# Minibinder mutations against a halobacterial STAS/SEC14 protein

A tryptophan on one of the target's helices lies against several turns of the binder, meeting aromatic and small aliphatic side chains alike. It belongs to a largely hydrophobic site on a STAS/SEC14 domain-containing protein from Halobacteria, and the binder is a 68-residue miniprotein. All complexes here are predicted, and every effect on binding is assessed from their computed interfaces rather than measured.

Target sequence: MYEKLDRSSGRVVGYRVRDELSEADVEAMLEDVGETIREEGSARVLVYMPTVPVPDVDALDEDVGFWLQHGDDVEKYAVVGDNRLLEWVTGLEDRVTGVDFEYFDAADLDDAWAWLREDESA

Starting binder sequence: QLPDPIAMLLLHFYINFAMFVIQVRKEEEEGVGEESEEERRARIAYLLRKFDRTFSELRDLAREAARQ

This is the structural model for those sequences.
């Protein structure tokens, strides 16, 4: 399940995810990010997962299509979540991505929103 | 240096795989309801094959991008 967070505005959009993410849920979130990109020229995305959801592996095809089309249009990406996921993500940051990505503990949700809004008023 | 679309794909693939492993570990600790051990192993094997296919696609995309 997902819901769009009320603190979303402009190019900064956030989603709470929990329980299971169906293929339809992923498609709907990606369409919403795509609409933000069309309206604002880019997006900065927050995914709030205070508990680790069950992924839908069938939704990976939707991810591939979206990021091939829009990967240059997402400026920042924040995951706010569970300590168990943290040990996986810490190893990743140094090795794989040139993407502006940050992981935040659930207690630091306000910091994640602030980080996504840095340099908006340039 | 990988292009941003490929970097985002690899990031999301890795996060999804980590979530899958966490779920598998949780099932091992707590057990599964009505699902037999044989059914669970078949489900996990199926899902691993899907991750493997997706990874192979991403690897091929990364190789193609490196030629640019």
């Amino acid at each position: 399940m997902y819901e769009k967070l009320d603190r979303s505005s402009g190019r900064v959009v956030g989603y709470r995810v929990r329980d299971e993410l169906s293929e339809a849920d992923v498609e709907a979130m990606l369409e919403d990010v795509g609409e933000t990109i069309r309206e604002e020229g880019s997006a900065r995305v927050l995914v709030y997962m205070p508990t680790v959801p069950v992924p839908d592996v069938d939704a990976l095809d939707e991810d591939v299509g979206f990021w091939l089309q829009h990967g240059d249009d997402v400026e920042k990406y924040a995951v706010v979540g569970d300590n168990r996921l943290l040990e996986w993500v810490t190893g990743l940051e140094d090795r794989v991505t040139g993407v502006d990505f940050e992981y935040f503990d659930a207690a630091d949700l306000d910091d994640a929103w602030a980080w996504l809004r840095e340099d908006e008023s340039a | 240096q990988l292009p941003d679309p490929i970097a985002m794909l690899l990031l999301h693939f890795y996060i999804n795989f980590a979530m899958f492993v966490i779920q598998v570990r949780k099932e091992e600790e707590e057990g599964v309801g009505e699902e037999s051990e044989e059914e669970r192993r078949a489900r996990i094997a199926y899902l691993l094959r899907k991750f493997d296919r997706t990874f192979s696609e991403l690897r091929d995309l990364a190789r193609e991008a490196a030629r640019q």

That tryptophan is the target's W88. The binder's first helix runs past it and also covers the target's W67, Y77, L92 and F101, while the second helix meets the target's V57 and L60. Each candidate is made from the template, the best design so far, and compared with it. The starting binder is the first template.

## I15Y

I15Y ranks worse than the template. The binder's I15, in the first helix, rests against the target's F101, and with tyrosine the complex cannot be modelled reliably. A larger ring with a polar tip may fit poorly on this hydrophobic surface.

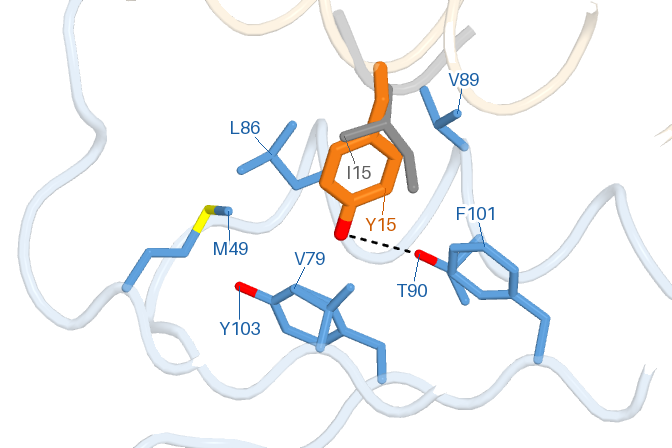
Binder mutation I15Y, with the old side chain in gray, the new one in orange, and target residues including V79, V89 and F101 in blue. Only one of the repeated predictions is pictured each time, with dashes for its possible hydrogen bonds; the description keeps to bonds found in a majority of the models.

## R25P

Predicted affinity decreases with R25P. The binder's R25 only grazes the target's W88, and the proline candidate has no dependable placement. Proline lacks the backbone NH that a helix uses for hydrogen bonding, so it may disturb the first helix, although losing arginine could matter too.

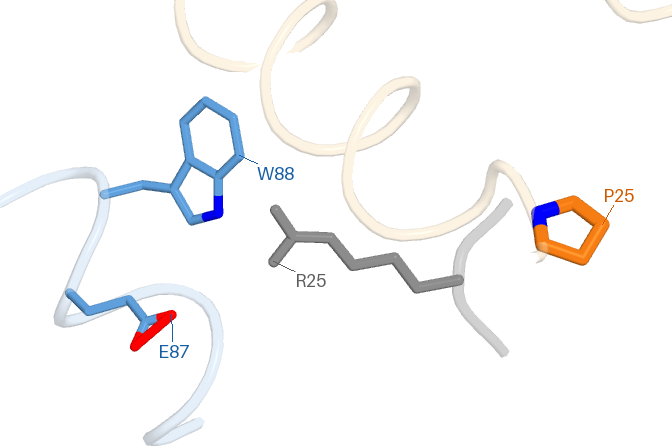
R25P laid onto the template's pose, near the target's E87 and W88.

## M19A

M19A leaves predicted binding essentially unchanged, so the template keeps methionine. The binder's M19 touches the target's M49, V52, P53 and P55, of which alanine reaches only P55. Elsewhere, binder I15 loses contact with target F101, while binder K50 gains a salt bridge to target D61. These changes may offset one another.

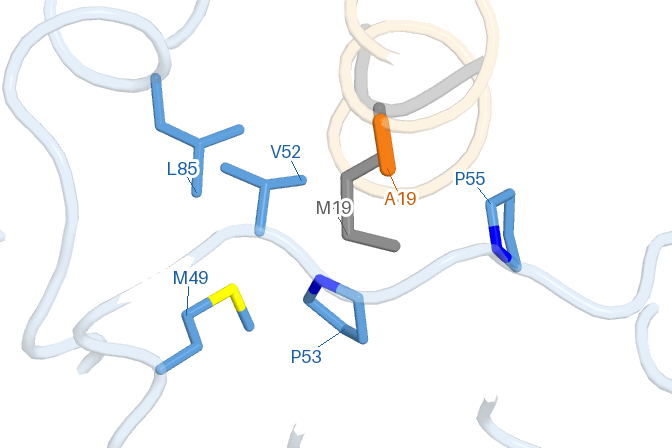
M19A with the target's M49, V52, P53 and P55.

## H12F

H12F ranks far worse. The binder's H12 lies against the target's W67 and Y77 and forms hydrogen bonds to both. Phenylalanine keeps a flat ring but cannot make those bonds, a plausible reason why this candidate yields no trustworthy complex.

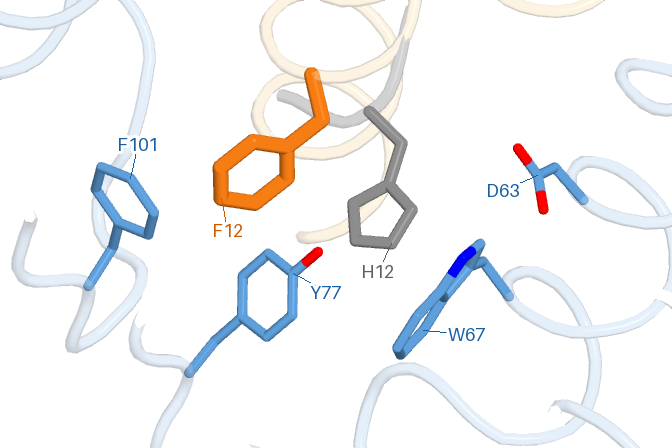
H12F overlaid on the template's pose, with the target's D63, W67, Y77 and F101.

## F51Y

With F51Y, predicted binding is greatly reduced. The binder's F51, in the second helix, sits against the target's V57 and L60, whereas the tyrosine candidate's position is uncertain. The only addition is a hydroxyl, which suggests a cost for burying a polar group among nonpolar side chains.

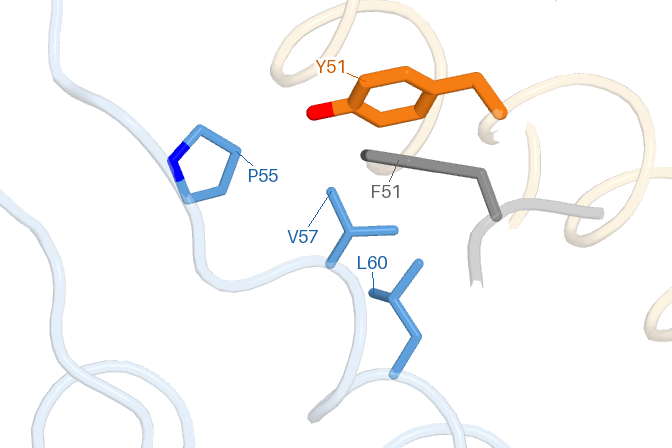
F51Y beside the target's P55, V57 and L60.

## R25Y

R25Y is inferior by the score. Arginine has only marginal contact with the target's W88, and tyrosine gives no reliable binding arrangement. Since tyrosine and proline both lose ground, helix breaking cannot be the whole story at this position, and the contacts do not explain the preference for arginine.

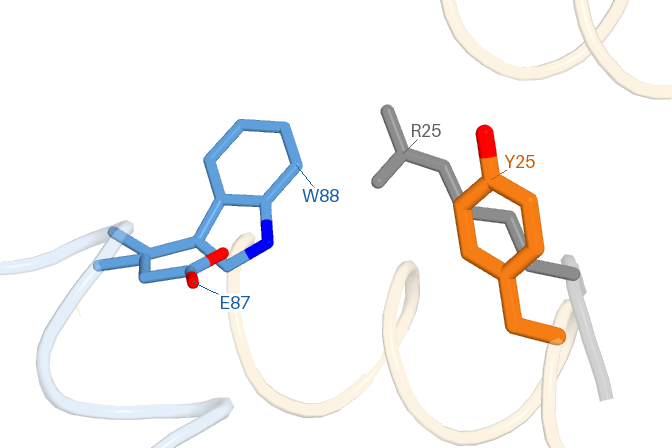
R25Y near the target's E87 and W88.

## H12I

Predicted affinity decreases sharply with H12I. Isoleucine offers neither histidine's ring nor its hydrogen bonds to the target's W67 and Y77, and the model finds no convincing fit. With aromatic and aliphatic replacements both faring badly, the polar ring nitrogens are probably what this spot favors.

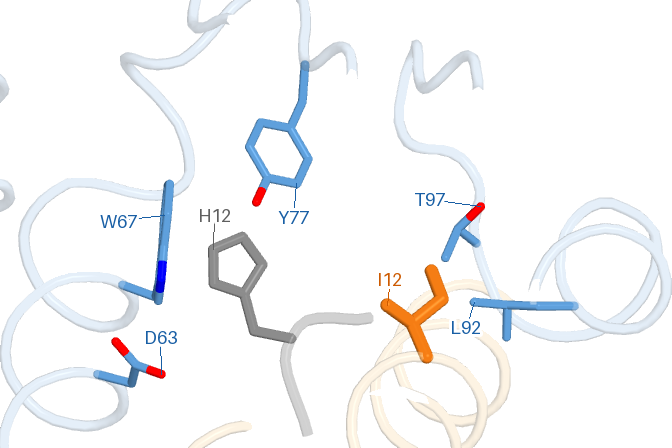
H12I placed on the template's pose, with target residues including W67 and Y77.

## A18L

The A18L candidate ranks worse. The binder's A18 puts its methyl group against the target's W88, and the leucine version cannot be placed with confidence. The helix probably approaches the tryptophan too closely to leave room for a longer side chain.

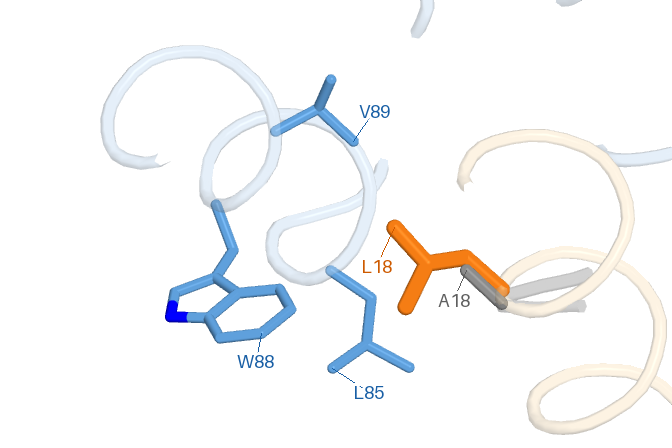
A18L with the target's L85, W88 and V89.

## D4F

D4F ranks about level with the template and is not carried forward. The binder's D4 touches the target's D72, bringing like charges together. Phenylalanine removes that pairing and lies against the target's G71, G98 and V99 instead, but the exchange brings no clear net benefit.

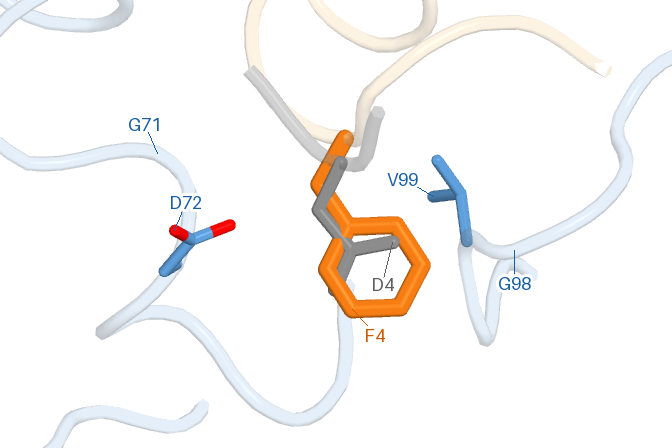
D4F among the target's G71, D72, G98 and V99.

## M8F

Predicted binding is reduced by M8F. The binder's M8 nestles among the target's W67, Y77 and V99, while no well-defined complex emerges with phenylalanine. A flexible methionine can presumably follow the contours of this pocket better than a rigid ring.

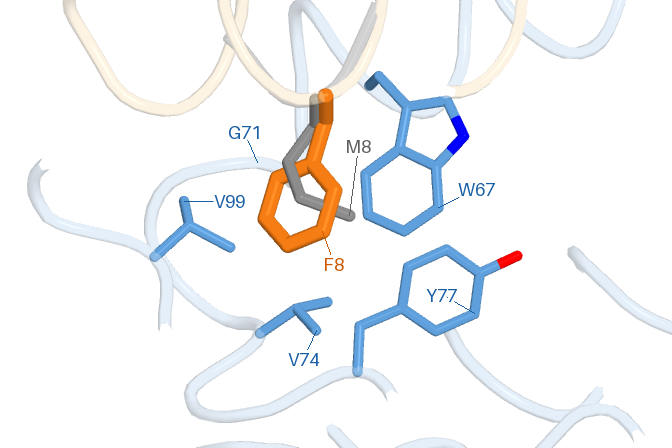
M8F with target residues including W67, Y77 and V99.

## D4R

D4R ranks better and becomes the template. A positive side chain now touches the target's D72 in place of a negative one, and it donates hydrogen bonds to the target's backbone at G71, V74, E75 and G98. Arginine's long reach and guanidinium group suit a cluster of backbone carbonyls. Both the charge reversal and the bonds may contribute in this background.

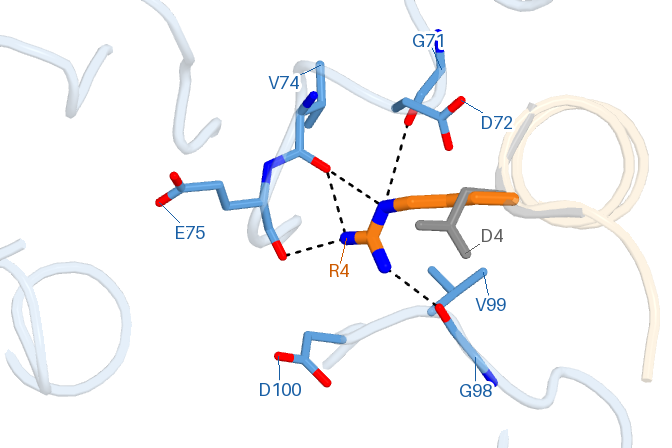
D4R with target residues including G71, D72, V74, E75 and G98.

## A7E

Predicted binding is about the same with A7E, which is not kept. The binder's A7 just brushes the target's T97 and V99. Glutamate reaches target V96 and hydrogen bonds to the backbone of target G98, and binder R4 picks up contact with target V99. The cost of drawing a charge partly out of water may cancel these additions.

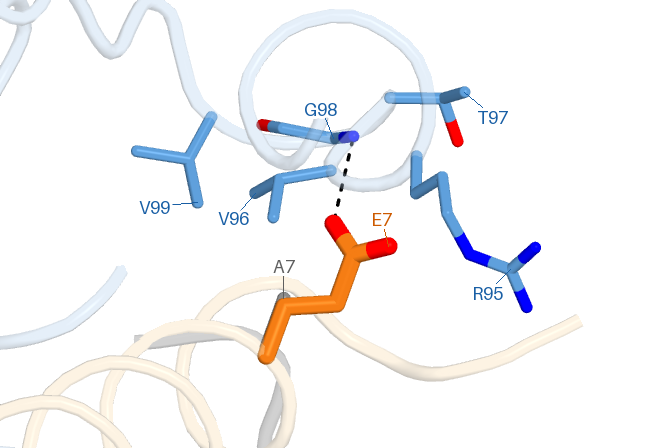
A7E beside the target's V96, T97, G98 and V99.

## A7S

A7S is comparable to the template by the score, so alanine stays. Serine replaces alanine's glancing contacts with a hydrogen bond to the backbone of the target's T97. As with glutamate, a bond to this loop seems worth little, perhaps because water serves equally well.

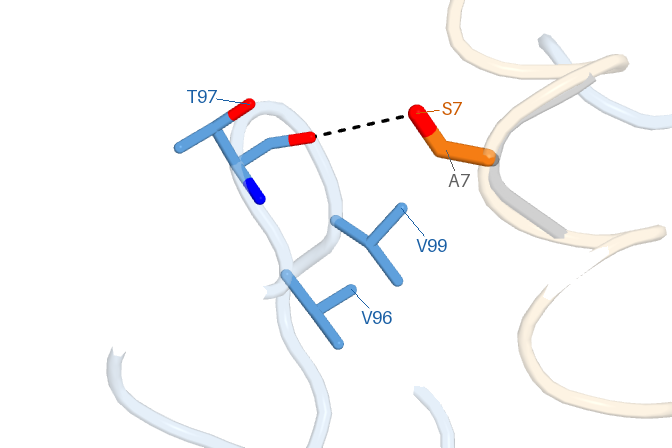
A7S beside the target's V96, T97 and V99.

## L11W

L11W ranks worse. The binder's L11 contacts the target's Y77, L92 and F101; tryptophan keeps these and extends to the target's V79, E102 and Y103. The binder's M8, I15 and M19 gain contacts too, while its R4 loses touch with target D72. The broader footprint does not account for the decline, though the bulky ring may force a less favorable seating of the helix.

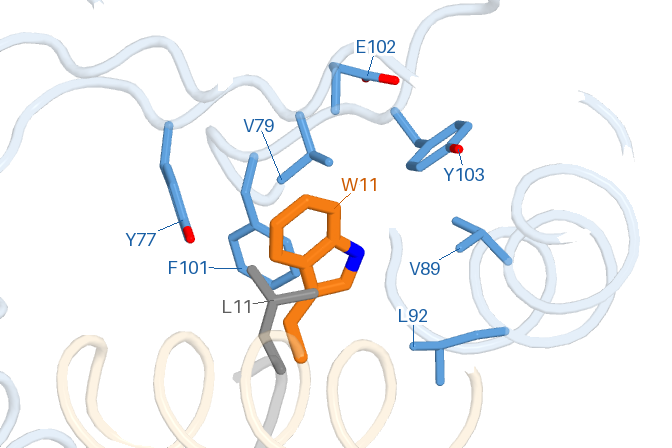
L11W among target residues including Y77, V79, L92, F101 and Y103.

## L47G

Predicted affinity increases greatly with L47G, which joins D4R in the template. The binder's L47, in the second helix, presses against the target's V57, whereas glycine hardly reaches it. The binder's F20 and Y46 now meet that valine, and binder N16 forms a hydrogen bond to target D63. The salt bridge from binder K50 to target D58 is lost.

Glycine usually costs helix stability, so the gain suggests that leucine is in the way and that removing it lets both helices settle against the target.

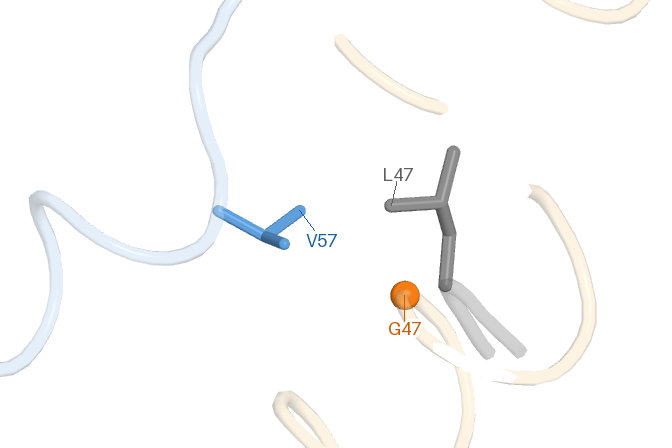
L47G next to the target's V57.

## V21S

V21S makes no clear difference to predicted binding, and the template retains valine. Both side chains touch the target's W88 from the first helix. Neighboring binder residues also cover that tryptophan, which may be why a smaller, polar residue is tolerated.

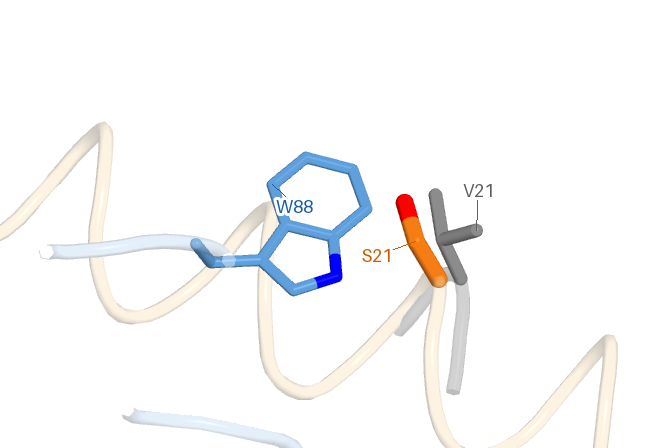
V21S next to the target's W88.

## R4V

The R4V candidate ranks about the same, so arginine remains. Valine keeps contact with the target's D72 but gives up the hydrogen bonds to the target's backbone, along with the packing against its G71 and V99. Those bonds therefore appear dispensable in a template carrying L47G. Avoiding a negative charge may be part of the benefit at position 4, but the neutral result for D4F leaves that explanation incomplete.

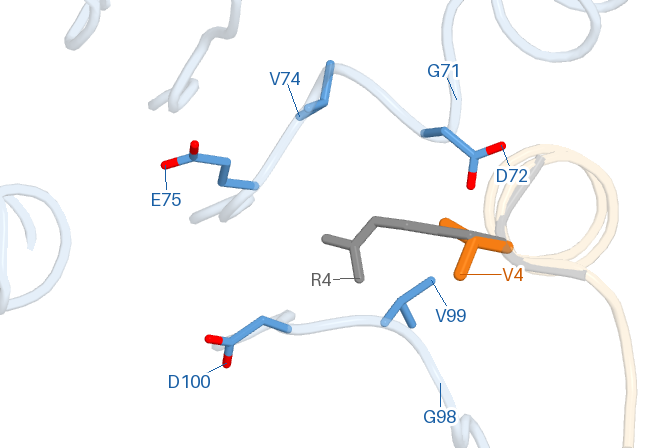
R4V with target residues including G71, D72, G98 and V99.

## L9A

L9A is superior by the score and is carried forward. The binder's L9 lies against the target's V64, W67 and L68, of which alanine keeps only L68. Nearby, binder M8 gains contact with target G71, binder F13 meets target L60, and binder H12 recovers the hydrogen bond to target W67 seen in the starting design. Binder L11 loses contact with target Y77, as does binder K50 with target V57. The smaller side chain probably allows the first helix to sit more favorably.

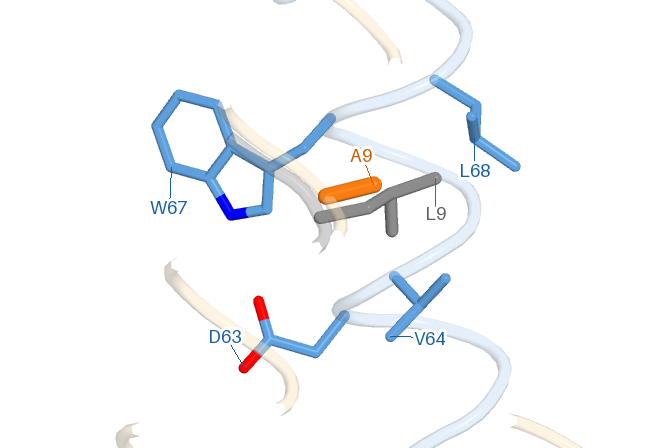
L9A with the target's D63, V64, W67 and L68.

## D4R, L47G and L9A together

The best design overall carries D4R, L47G and L9A. It ranks far better than the starting binder, and its interface is predicted with confidence.

Final binder sequence: QLPRPIAMALLHFYINFAMFVIQVRKEEEEGVGEESEEERRARIAYGLRKFDRTFSELRDLAREAARQ

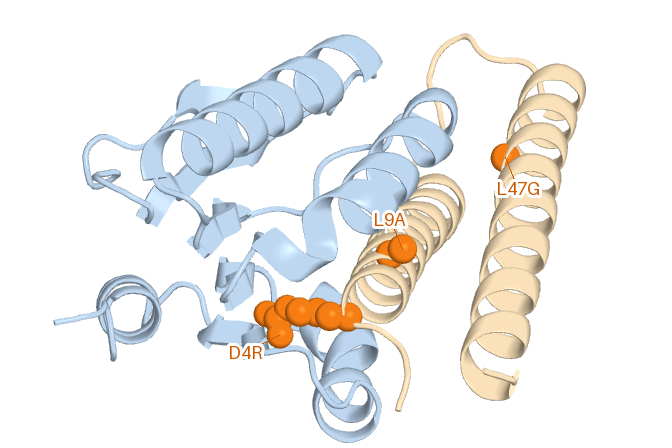
The whole final complex, with the target in pale blue, the binder in pale orange, and the side chains that differ from the start as orange spheres.

## What the target wants from a binder

The predictions favor a mostly hydrophobic helical face with a histidine at binder position 12, hydrogen bonded to the target's W67 and Y77, and a phenylalanine at 51 against the target's V57 and L60. Replacing either brings the largest losses. Along the first helix, methionine at 8, leucine at 11 and isoleucine at 15 are preferred to the aromatic residues tried there.

They also favor small side chains where the binder meets the target's helices: glycine at 47 by target V57, alanine at 9 by target L68, and alanine at 18 by target W88. Each ranks better than leucine. Near the target's D72, arginine at binder position 4 is preferred to aspartate, although valine does about as well once L47G is present. Binder positions 7, 19 and 21 tolerate the replacements tried without benefiting from them.

By these predictions, the things to avoid are a nonpolar residue at 12, a hydroxyl on the ring at 51, proline or tyrosine in place of arginine at 25, and extra bulk along the closely packed face, even when it adds contacts.